Designing a minibinder against an NADH-quinone reductase

Our target is an NADH-quinone reductase from Alteromonadaceae.

Target sequence: MNKFYFRDIENDPVVINYLEVQSFEMNVYLVLICIGQRSGLVYDNEDKPMRFYSAGQIRELFAHCHVEKSVMKHDTPYDEMIGNPPKASHSVALPFTMALPY

Starting binder: NEDKEIVEKLEKVYEKGKLKELSNIFLGYPEEDMKKYIEQGKAEEYLQKLKKDATIEEIKAILEYVL

Predicted starting complex, target first:
């Protein structure tokens, strides 16, 4: 997986082929993007996955980019002491639009 | 109409005690605020707040997932 530093995206009207908002039960979003054949999380200036705190924030911070496809993936940790369930991971794709709703 | 359908789903999420799950997906909309609006009979008004940050399709999909 690649790393995409937000500082590099912030100044350039990049064409993003795929933007995935990753939702966890931790009150933050992470963002994964694909540009061409490279894909990876968006990182902050401290070399950590950048944390986003609302859908509006994500839309505003990427408003200068052209996003071809976007979704939200929500992952519930159906955790327990034992590892992952042997069946499907509990992840769901939900619609997410980059256009402002108003 | 669409708003009435969505309001009914939001009220049903409340009745099932699943507002916390909704707030975990829809960041920026605390469970306590949703609960207060719904209990005061203002679920329609709260839907208008959500529509400022999401489309009807997005809101409906999240509610249907939680239900």
């Amino acid at each position: 997986m690649n790393k995409f530093y937000f500082r590099d995206i912030e100044n350039d009207p990049v064409v993003i082929n795929y933007l995935e908002v990753q939702s966890f039960e931790m009150n933050v979003y992470l963002v994964l993007i694909c540009i061409g054949q490279r894909s990876g999380l968006v990182y902050d200036n401290e070399d950590k996955p950048m944390r986003f705190y609302s859908a509006g924030q994500i839309r505003e911070l990427f408003a200068h980019c052209h996003v071809e496809k976007s979704v939200m993936k929500h992952d519930t940790p159906y955790d327990e002491m034992i590892g992952n369930p042997p069946k499907a991971s509990h992840s769901v794709a939900l619609p997410f639009t980059m256009a402002l709703p108003y | 109409n669409e708003d009435k359908e969505i309001v009914e789903k939001l009220e049903k999420v409340y009745e099932k005690g699943k507002l916390k799950e909704l707030s975990n997906i829809f960041l920026g909309y605390p469970e306590e605020d949703m609960k207060k609006y719904i209990e005061q009979g203002k679920a329609e008004e709260y839907l208008q707040k959500l529509k400022k940050d999401a489309t009807i399709e997005e809101i409906k999909a999240i509610l249907e997932y939680v239900l």

Every structure and binding effect here is a model prediction, and experiments might show something different.

Candidate 1. We begin with two swaps in the binder, p.Asp53Leu in helix 4 and p.Ala54Leu in the following loop. The starting design, our current lead, has no reliable placement on the target, so neither old residue has known partners. In this variant, the predicted bond with the target is weaker than in the lead. It also lacks a dependable pose, so contacts cannot tell us why.

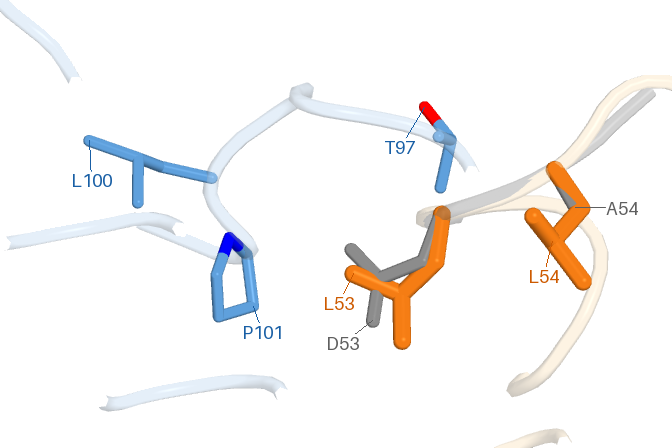
The p.Asp53Leu and p.Ala54Leu swaps near target Thr97, Leu100 and Pro101, with the old binder overlaid on the new pose, old side chains gray, new ones orange and target residues blue. Here and below, any dashes link polar atoms that lie close in one sampled model; the text goes by what most predictions agree on, which may be fewer bonds.

Candidate 2. Next comes p.Asn24His in helix 2, where the asparagine likewise has no established contacts. If we make this swap, binding is likely to be poorer. The binder's position stays uncertain, and the starting design remains our lead.

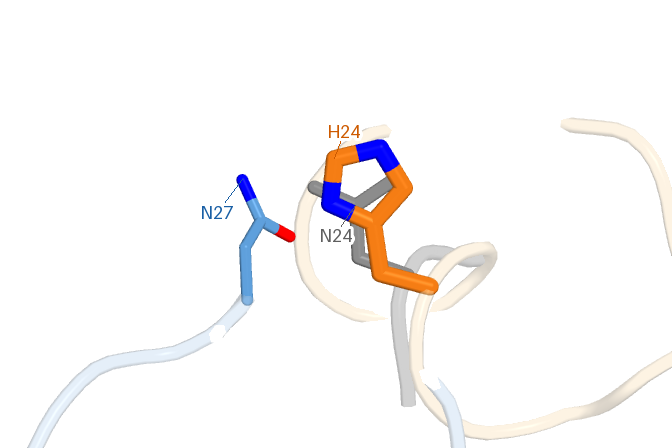
The p.Asn24His swap near target Asn27, with the old binder overlaid on the new pose.

Candidate 3. Now we pair p.Leu27Arg, in the loop after helix 2, with p.Lys52Ile in helix 4, again with no known partners for the old residues. A note on this pair: predicted binding goes down. One swap adds a positive charge and the other removes one, but with no trustworthy pose we cannot interpret either.

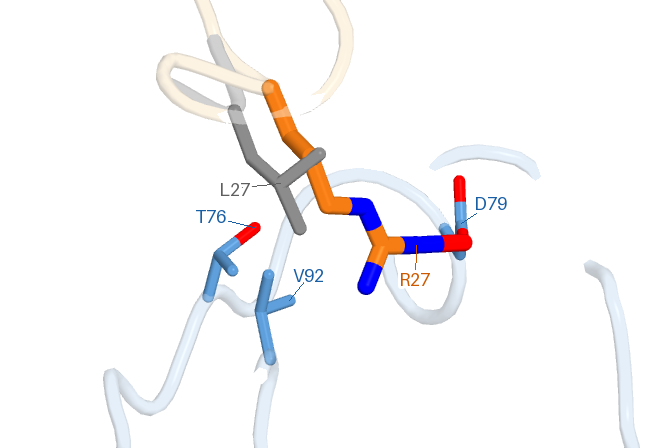
The p.Leu27Arg swap near target Thr76, Asp79 and Val92, with the old binder overlaid on the new pose.

Candidate 4. Here p.Asn24His joins two loop swaps, p.Phe26Leu and p.Ala54Tyr, all at residues without defined contacts. With these three on the binder, predicted affinity increases, and we have a new lead with a credible pose. His24 rests against target Glu25, Leu26 grazes target Tyr29, and Tyr54 hydrogen-bonds to that same tyrosine while leaning on target Ala55. A tyrosine offers reach and a hydroxyl that alanine lacks, which may help anchor the binder. We cannot divide the credit, though we know His24 alone did not help.

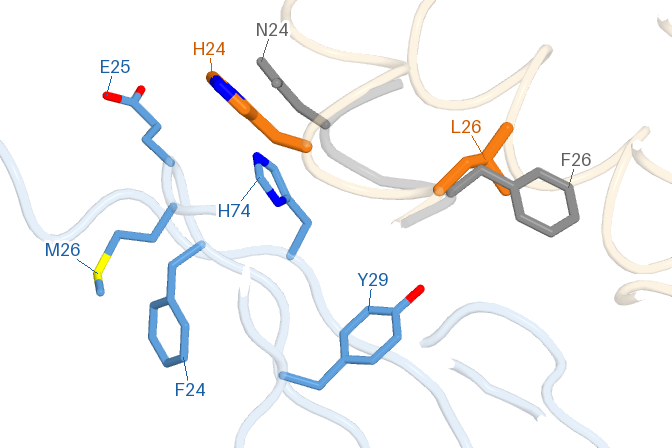
The p.Asn24His and p.Phe26Leu swaps with target Phe24, Glu25, Met26, Tyr29 and His74.

Candidate 5. We turn to p.Leu26Ile and p.Leu27Val. Binder Leu26 only brushes target Tyr29, while Leu27 nestles against target Asn27, Val28, Tyr29 and Tyr53, its backbone hydrogen-bonding to Tyr29. In this variant, the modelled bond is far stronger than in the current lead, so both swaps go forward. The partners are unchanged and do not explain the gain. Both new side chains branch close to the backbone, which might steady the loop or fit this largely aromatic patch more snugly.

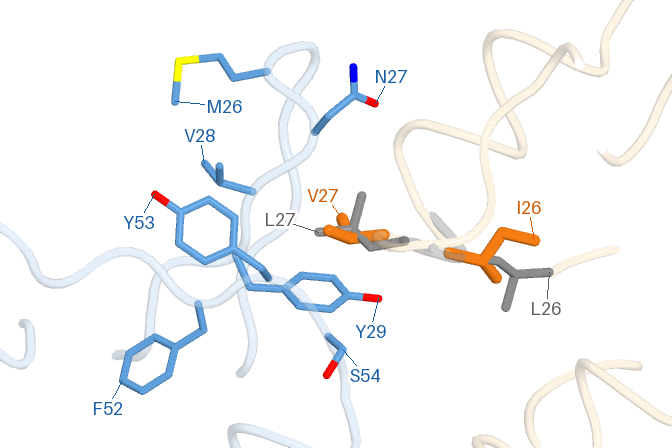
The p.Leu26Ile and p.Leu27Val swaps with target Asn27, Val28, Tyr29, Phe52 and Tyr53.

Candidate 6. Over in helix 5 we have p.Glu57Arg, at a glutamate that lies against target Pro95. If we make this swap, binding is likely to be much poorer. The binder loses its well-defined placement. Reversing the charge may be unwelcome beside binder Glu58, which pairs with the positive target Arg59, but the proline contact alone offers no explanation.

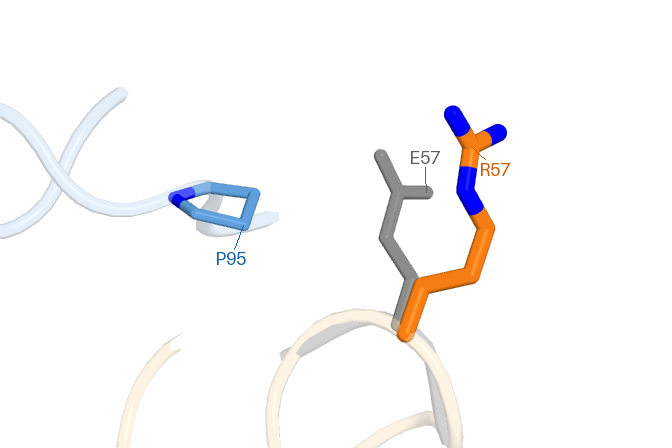
The p.Glu57Arg swap near target Pro95, with the variant overlaid on the earlier design's pose.

Candidate 7. One turn along that helix is p.Ala61Glu, and this alanine also touches target Pro95. A note on the swap: predicted binding stays about where it was. The glutamate keeps the proline contact and gains no new partner, suggesting room for a longer side chain but little use for its charge. We keep Ala61.

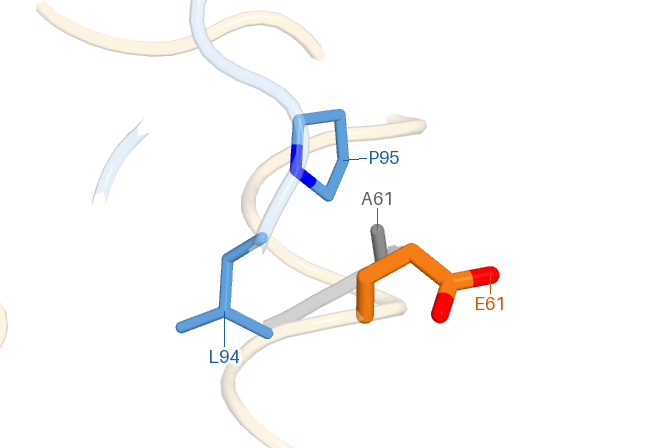
The p.Ala61Glu swap with target Leu94 and Pro95.

Candidate 8. Back in helix 2, consider p.Ile25Lys. The isoleucine sits against target His74 and makes a backbone hydrogen bond to target Tyr29. With lysine on the binder, predicted affinity drops sharply relative to the current lead. Both contacts survive, but the pose shifts. A flexible, charged chain is probably a poor substitute for a compact hydrophobic one against this strand of the target.

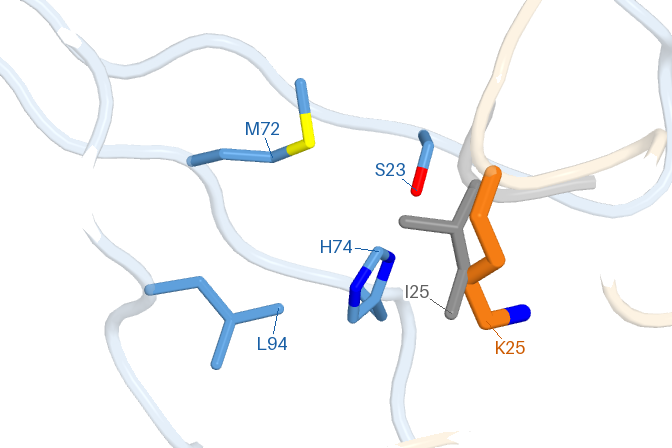
The p.Ile25Lys swap with target Ser23, Met72, His74 and Leu94.

Candidate 9. At the same position, p.Ile25His replaces the isoleucine that meets target His74 and Tyr29. In this variant, the computed bond is far weaker than in the current lead. No reliable pose remains. Histidine is flat and polar, so together with the lysine result it suggests that isoleucine's shape and nonpolar surface matter here.

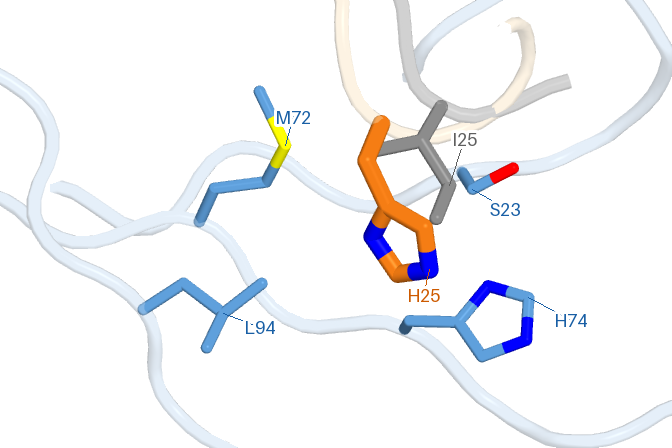
The p.Ile25His swap with target Ser23, Met72, His74 and Leu94.

Candidate 10. This one combines p.His24Leu, p.Ile25Val and p.Val27Ile. In the lead, His24 touches target Glu25, Ile25 meets target His74 and Tyr29, and Val27 lies against target Asn27, Val28, Tyr29 and Tyr53. If we make all three swaps, binding is likely to be poorer. Leu24 leaves Glu25 and just skims target Ser23 and His74, Val25 keeps its partners, and Ile27 loses Tyr53. Either lost contact could matter, as could the smaller side chain at 25.

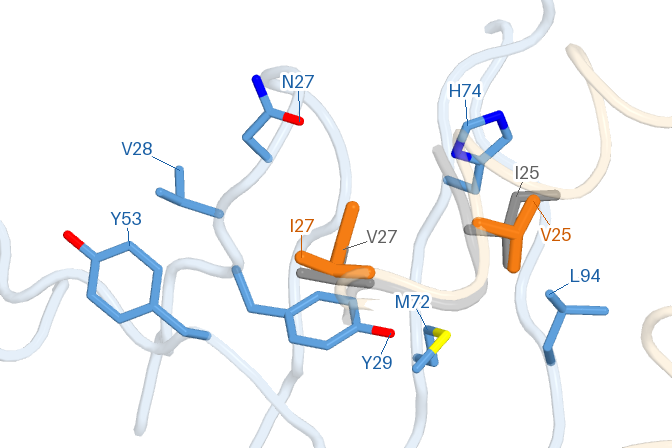
The p.Val27Ile and p.Ile25Val swaps with target Val28, Tyr29, Tyr53, Met72 and His74.

Candidate 11. Now p.Val27Tyr alone changes the valine cradled by target Asn27, Val28, Tyr29 and Tyr53. A note on this swap: predicted binding goes down steeply. The binder no longer finds a dependable position. A plausible reading is that the large ring cannot fit where valine does, however aromatic its neighbors are.

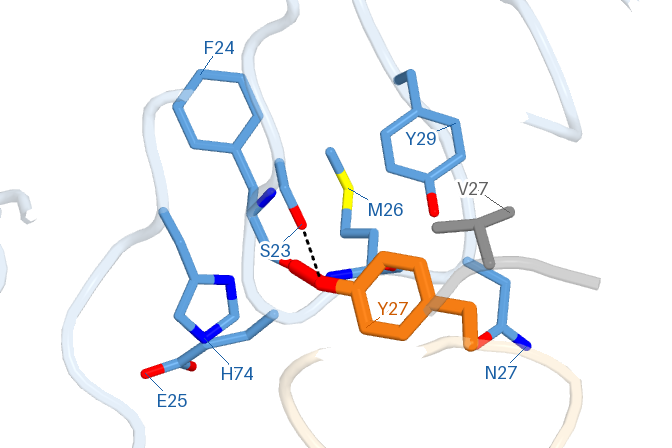
The p.Val27Tyr swap with target Phe24, Glu25, Asn27, Tyr29 and His74.

Candidate 12. With p.His24Arg we replace the histidine that rests on target Glu25. With arginine on the binder, predicted affinity roughly matches the current lead. The contact persists, but no salt bridge appears despite the opposite charges. Either polar side chain seems able to cover this spot, and His24 stays.

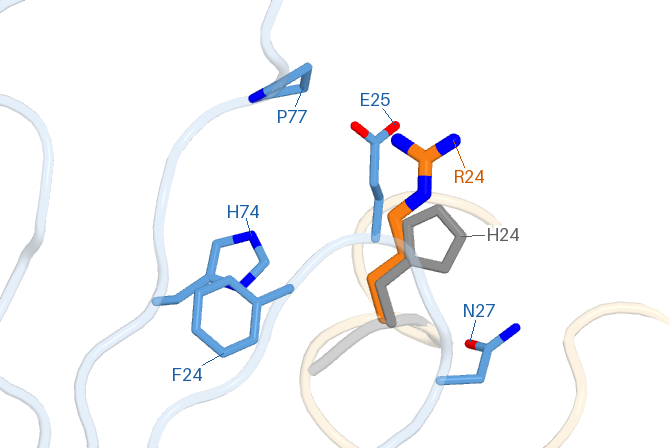
The p.His24Arg swap with target Phe24, Glu25, Asn27, His74 and Pro77.

Candidate 13. Here are p.Ile25Gln, p.Ile26Trp and p.Glu57Met together. Binder Ile25 contacts target His74 and Tyr29, Ile26 grazes that tyrosine, and Glu57 touches target Pro95. In this variant, the predicted bond is much weaker than in the current lead, and the pose becomes uncertain. A polar glutamine at 25 fits the pattern of lysine and histidine, but the bulky tryptophan or the lost glutamate could equally be responsible.

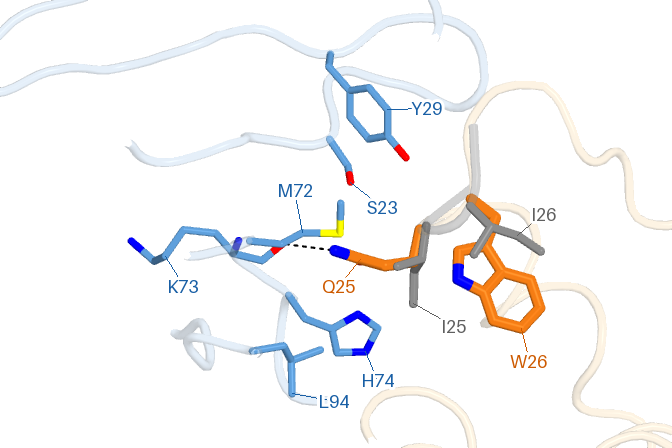
The p.Ile25Gln and p.Ile26Trp swaps with target Ser23, Tyr29, Met72, His74 and Leu94.

Candidate 14. Next is p.Glu58Ala in helix 5. This glutamate forms a salt bridge with target Arg59, lies along target Pro95 and Phe96, and hydrogen-bonds to the backbone of target Thr97. If we make the swap, binding is likely to be far poorer. The binder cannot be placed with confidence. Alanine can supply neither the charge pair nor the side-chain hydrogen bond, so we infer that Glu58 is an anchor.

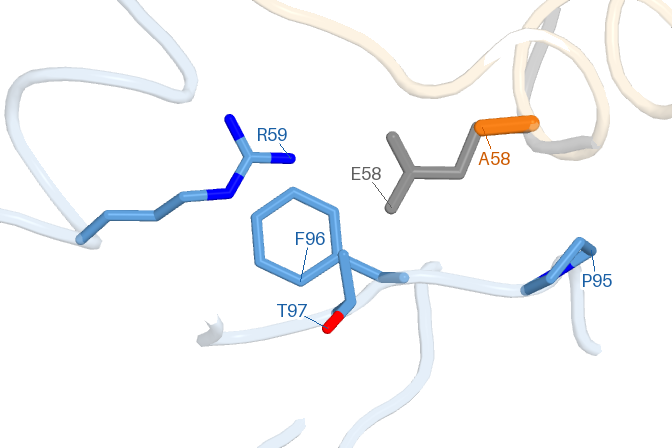
The p.Glu58Ala swap near target Arg59, Pro95, Phe96 and Thr97, with the variant overlaid on the earlier design's pose.

Candidate 15. In helix 4, p.Lys52Phe replaces a lysine with no lasting target contact. A note on this swap: predicted binding goes up, and the variant becomes the current lead. Phe52 makes only a glancing contact with target Pro101. Aromatic rings often sit well against proline, but so light a touch hardly explains the gain, and an effect within the binder is also possible.

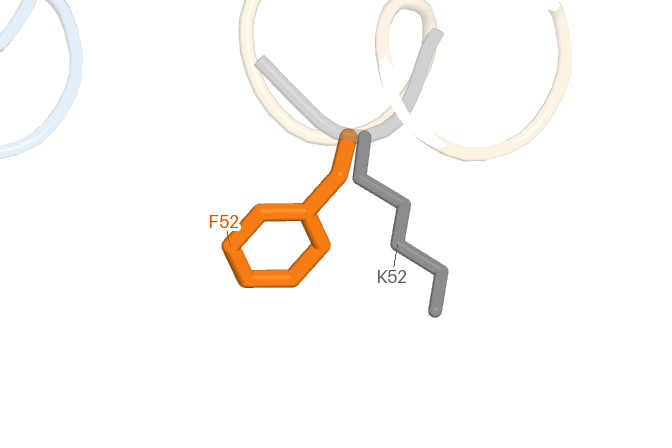
The p.Lys52Phe swap, with no target residue close enough to be drawn.

Candidate 16. We return to the loop for p.Val27Met, where valine still meets target Asn27, Val28, Tyr29 and Tyr53. With methionine on the binder, predicted affinity falls far below that of the current lead. The reliable pose disappears, as it did with tyrosine. Being hydrophobic is apparently not enough, and a short, branched side chain seems to fit best.

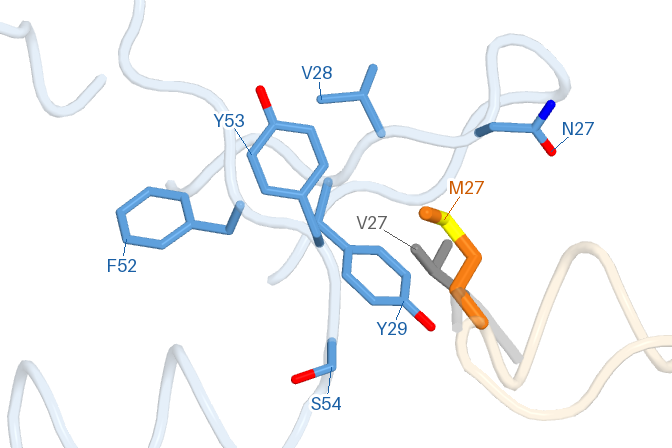
The p.Val27Met swap with target Asn27, Val28, Tyr29, Phe52 and Tyr53.

Candidate 17. This set is p.His24Ala, p.Ile25Met and p.Glu57Arg. In the lead, His24 rests on target Glu25, Ile25 meets target His74 and Tyr29, and Glu57 now only brushes target Pro95. In this variant, the modelled bond is far weaker. Ala24 merely skims target Ser23, Phe24 and Glu25, Met25 keeps both partners, and Arg57 presses against Pro95. Arg57 was costly alone in an earlier lead, so it is a suspect, but we cannot separate it from the other two.

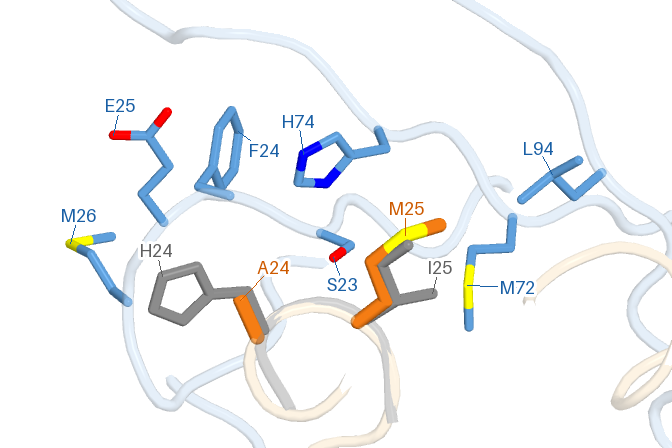
The p.Ile25Met and p.His24Ala swaps with target Ser23, Phe24, Glu25, Met72 and His74.

Candidate 18. Farther along helix 5, p.Tyr65His changes a tyrosine lying against target His74 and Val92. If we make this swap, binding is likely to be comparable. The smaller ring keeps Val92 and trades His74 for target Leu94, perhaps an even exchange. The lead retains Tyr65.

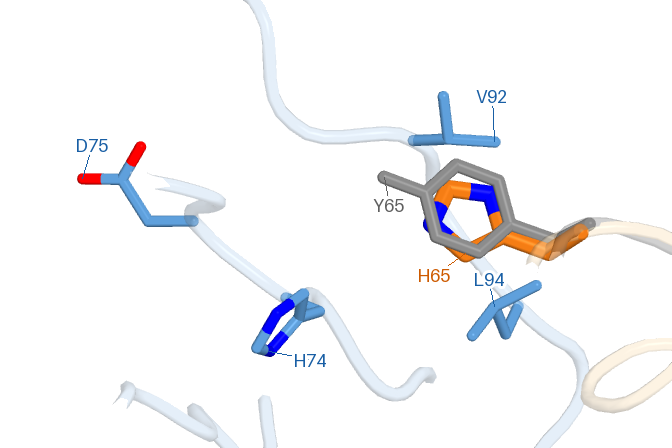
The p.Tyr65His swap with target His74, Asp75, Val92 and Leu94.

Candidate 19. Also in helix 5, p.Ile59Leu alters a residue with no steady target partner. A note on this swap: predicted binding goes up, and we carry it forward. Leu59 has no steady partner either, so contacts do not account for the result. Leucine generally favors a helix more than isoleucine does, and it may help position the neighboring binder Glu58.

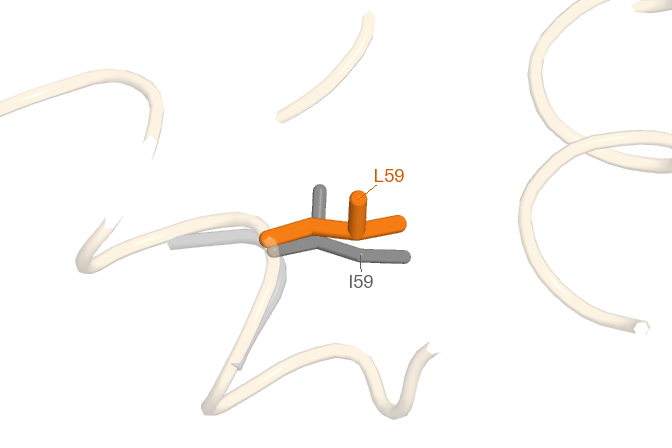
The p.Ile59Leu swap, with no target residue close enough to be drawn.

Candidate 19 is the best design overall, with a confidently modelled interface and far better predicted binding than the start. It carries p.Asn24His, p.Phe26Ile, p.Leu27Val, p.Lys52Phe, p.Ala54Tyr and p.Ile59Leu.

Final binder: NEDKEIVEKLEKVYEKGKLKELSHIIVGYPEEDMKKYIEQGKAEEYLQKLKFDYTIEELKAILEYVL

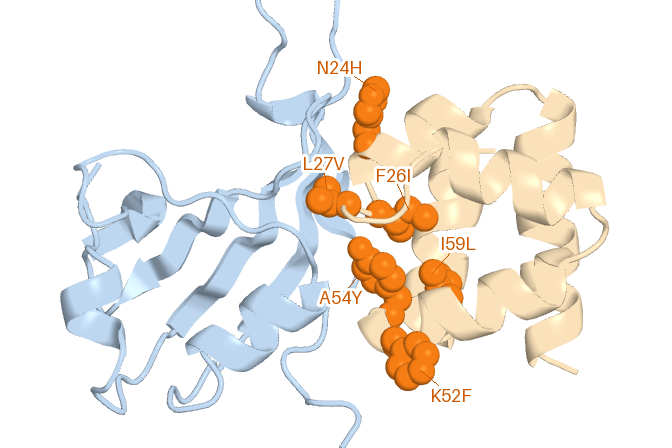
The whole final complex, with the target pale blue, the binder pale orange and the side chains that differ from the start as orange spheres.

So what does this target want? The predictions favor a close fit around target Tyr29, which hydrogen-bonds with the backbones of binder Ile25 and Val27 and with binder Tyr54. They favor a branched hydrophobic isoleucine at 25 against target His74, and a compact valine at 27 against target Asn27, Val28, Tyr29 and Tyr53. Binder position 24 covers target Glu25 about equally well with histidine or arginine.

They also favor an acidic Glu58 on the binder, paired with target Arg59 and hydrogen-bonded to the backbone of target Thr97. Binder Asp53, never changed on its own, touches target Ala55, bonds to the backbone of target Gly56, and uses its own backbone to reach target Arg59. Binder position 61, against target Pro95, accepts alanine or glutamate. Position 65 accepts either ring tried, with the final tyrosine contacting target His74 and Val92 and hydrogen-bonding to target Thr76. Binder Phe52 and Leu59 are favored despite little or no direct contact.

Finally, the predictions favor keeping charged or polar side chains out of binder position 25, long or bulky ones out of 27, and arginine out of 57, while leaving the glutamate at 58 in place.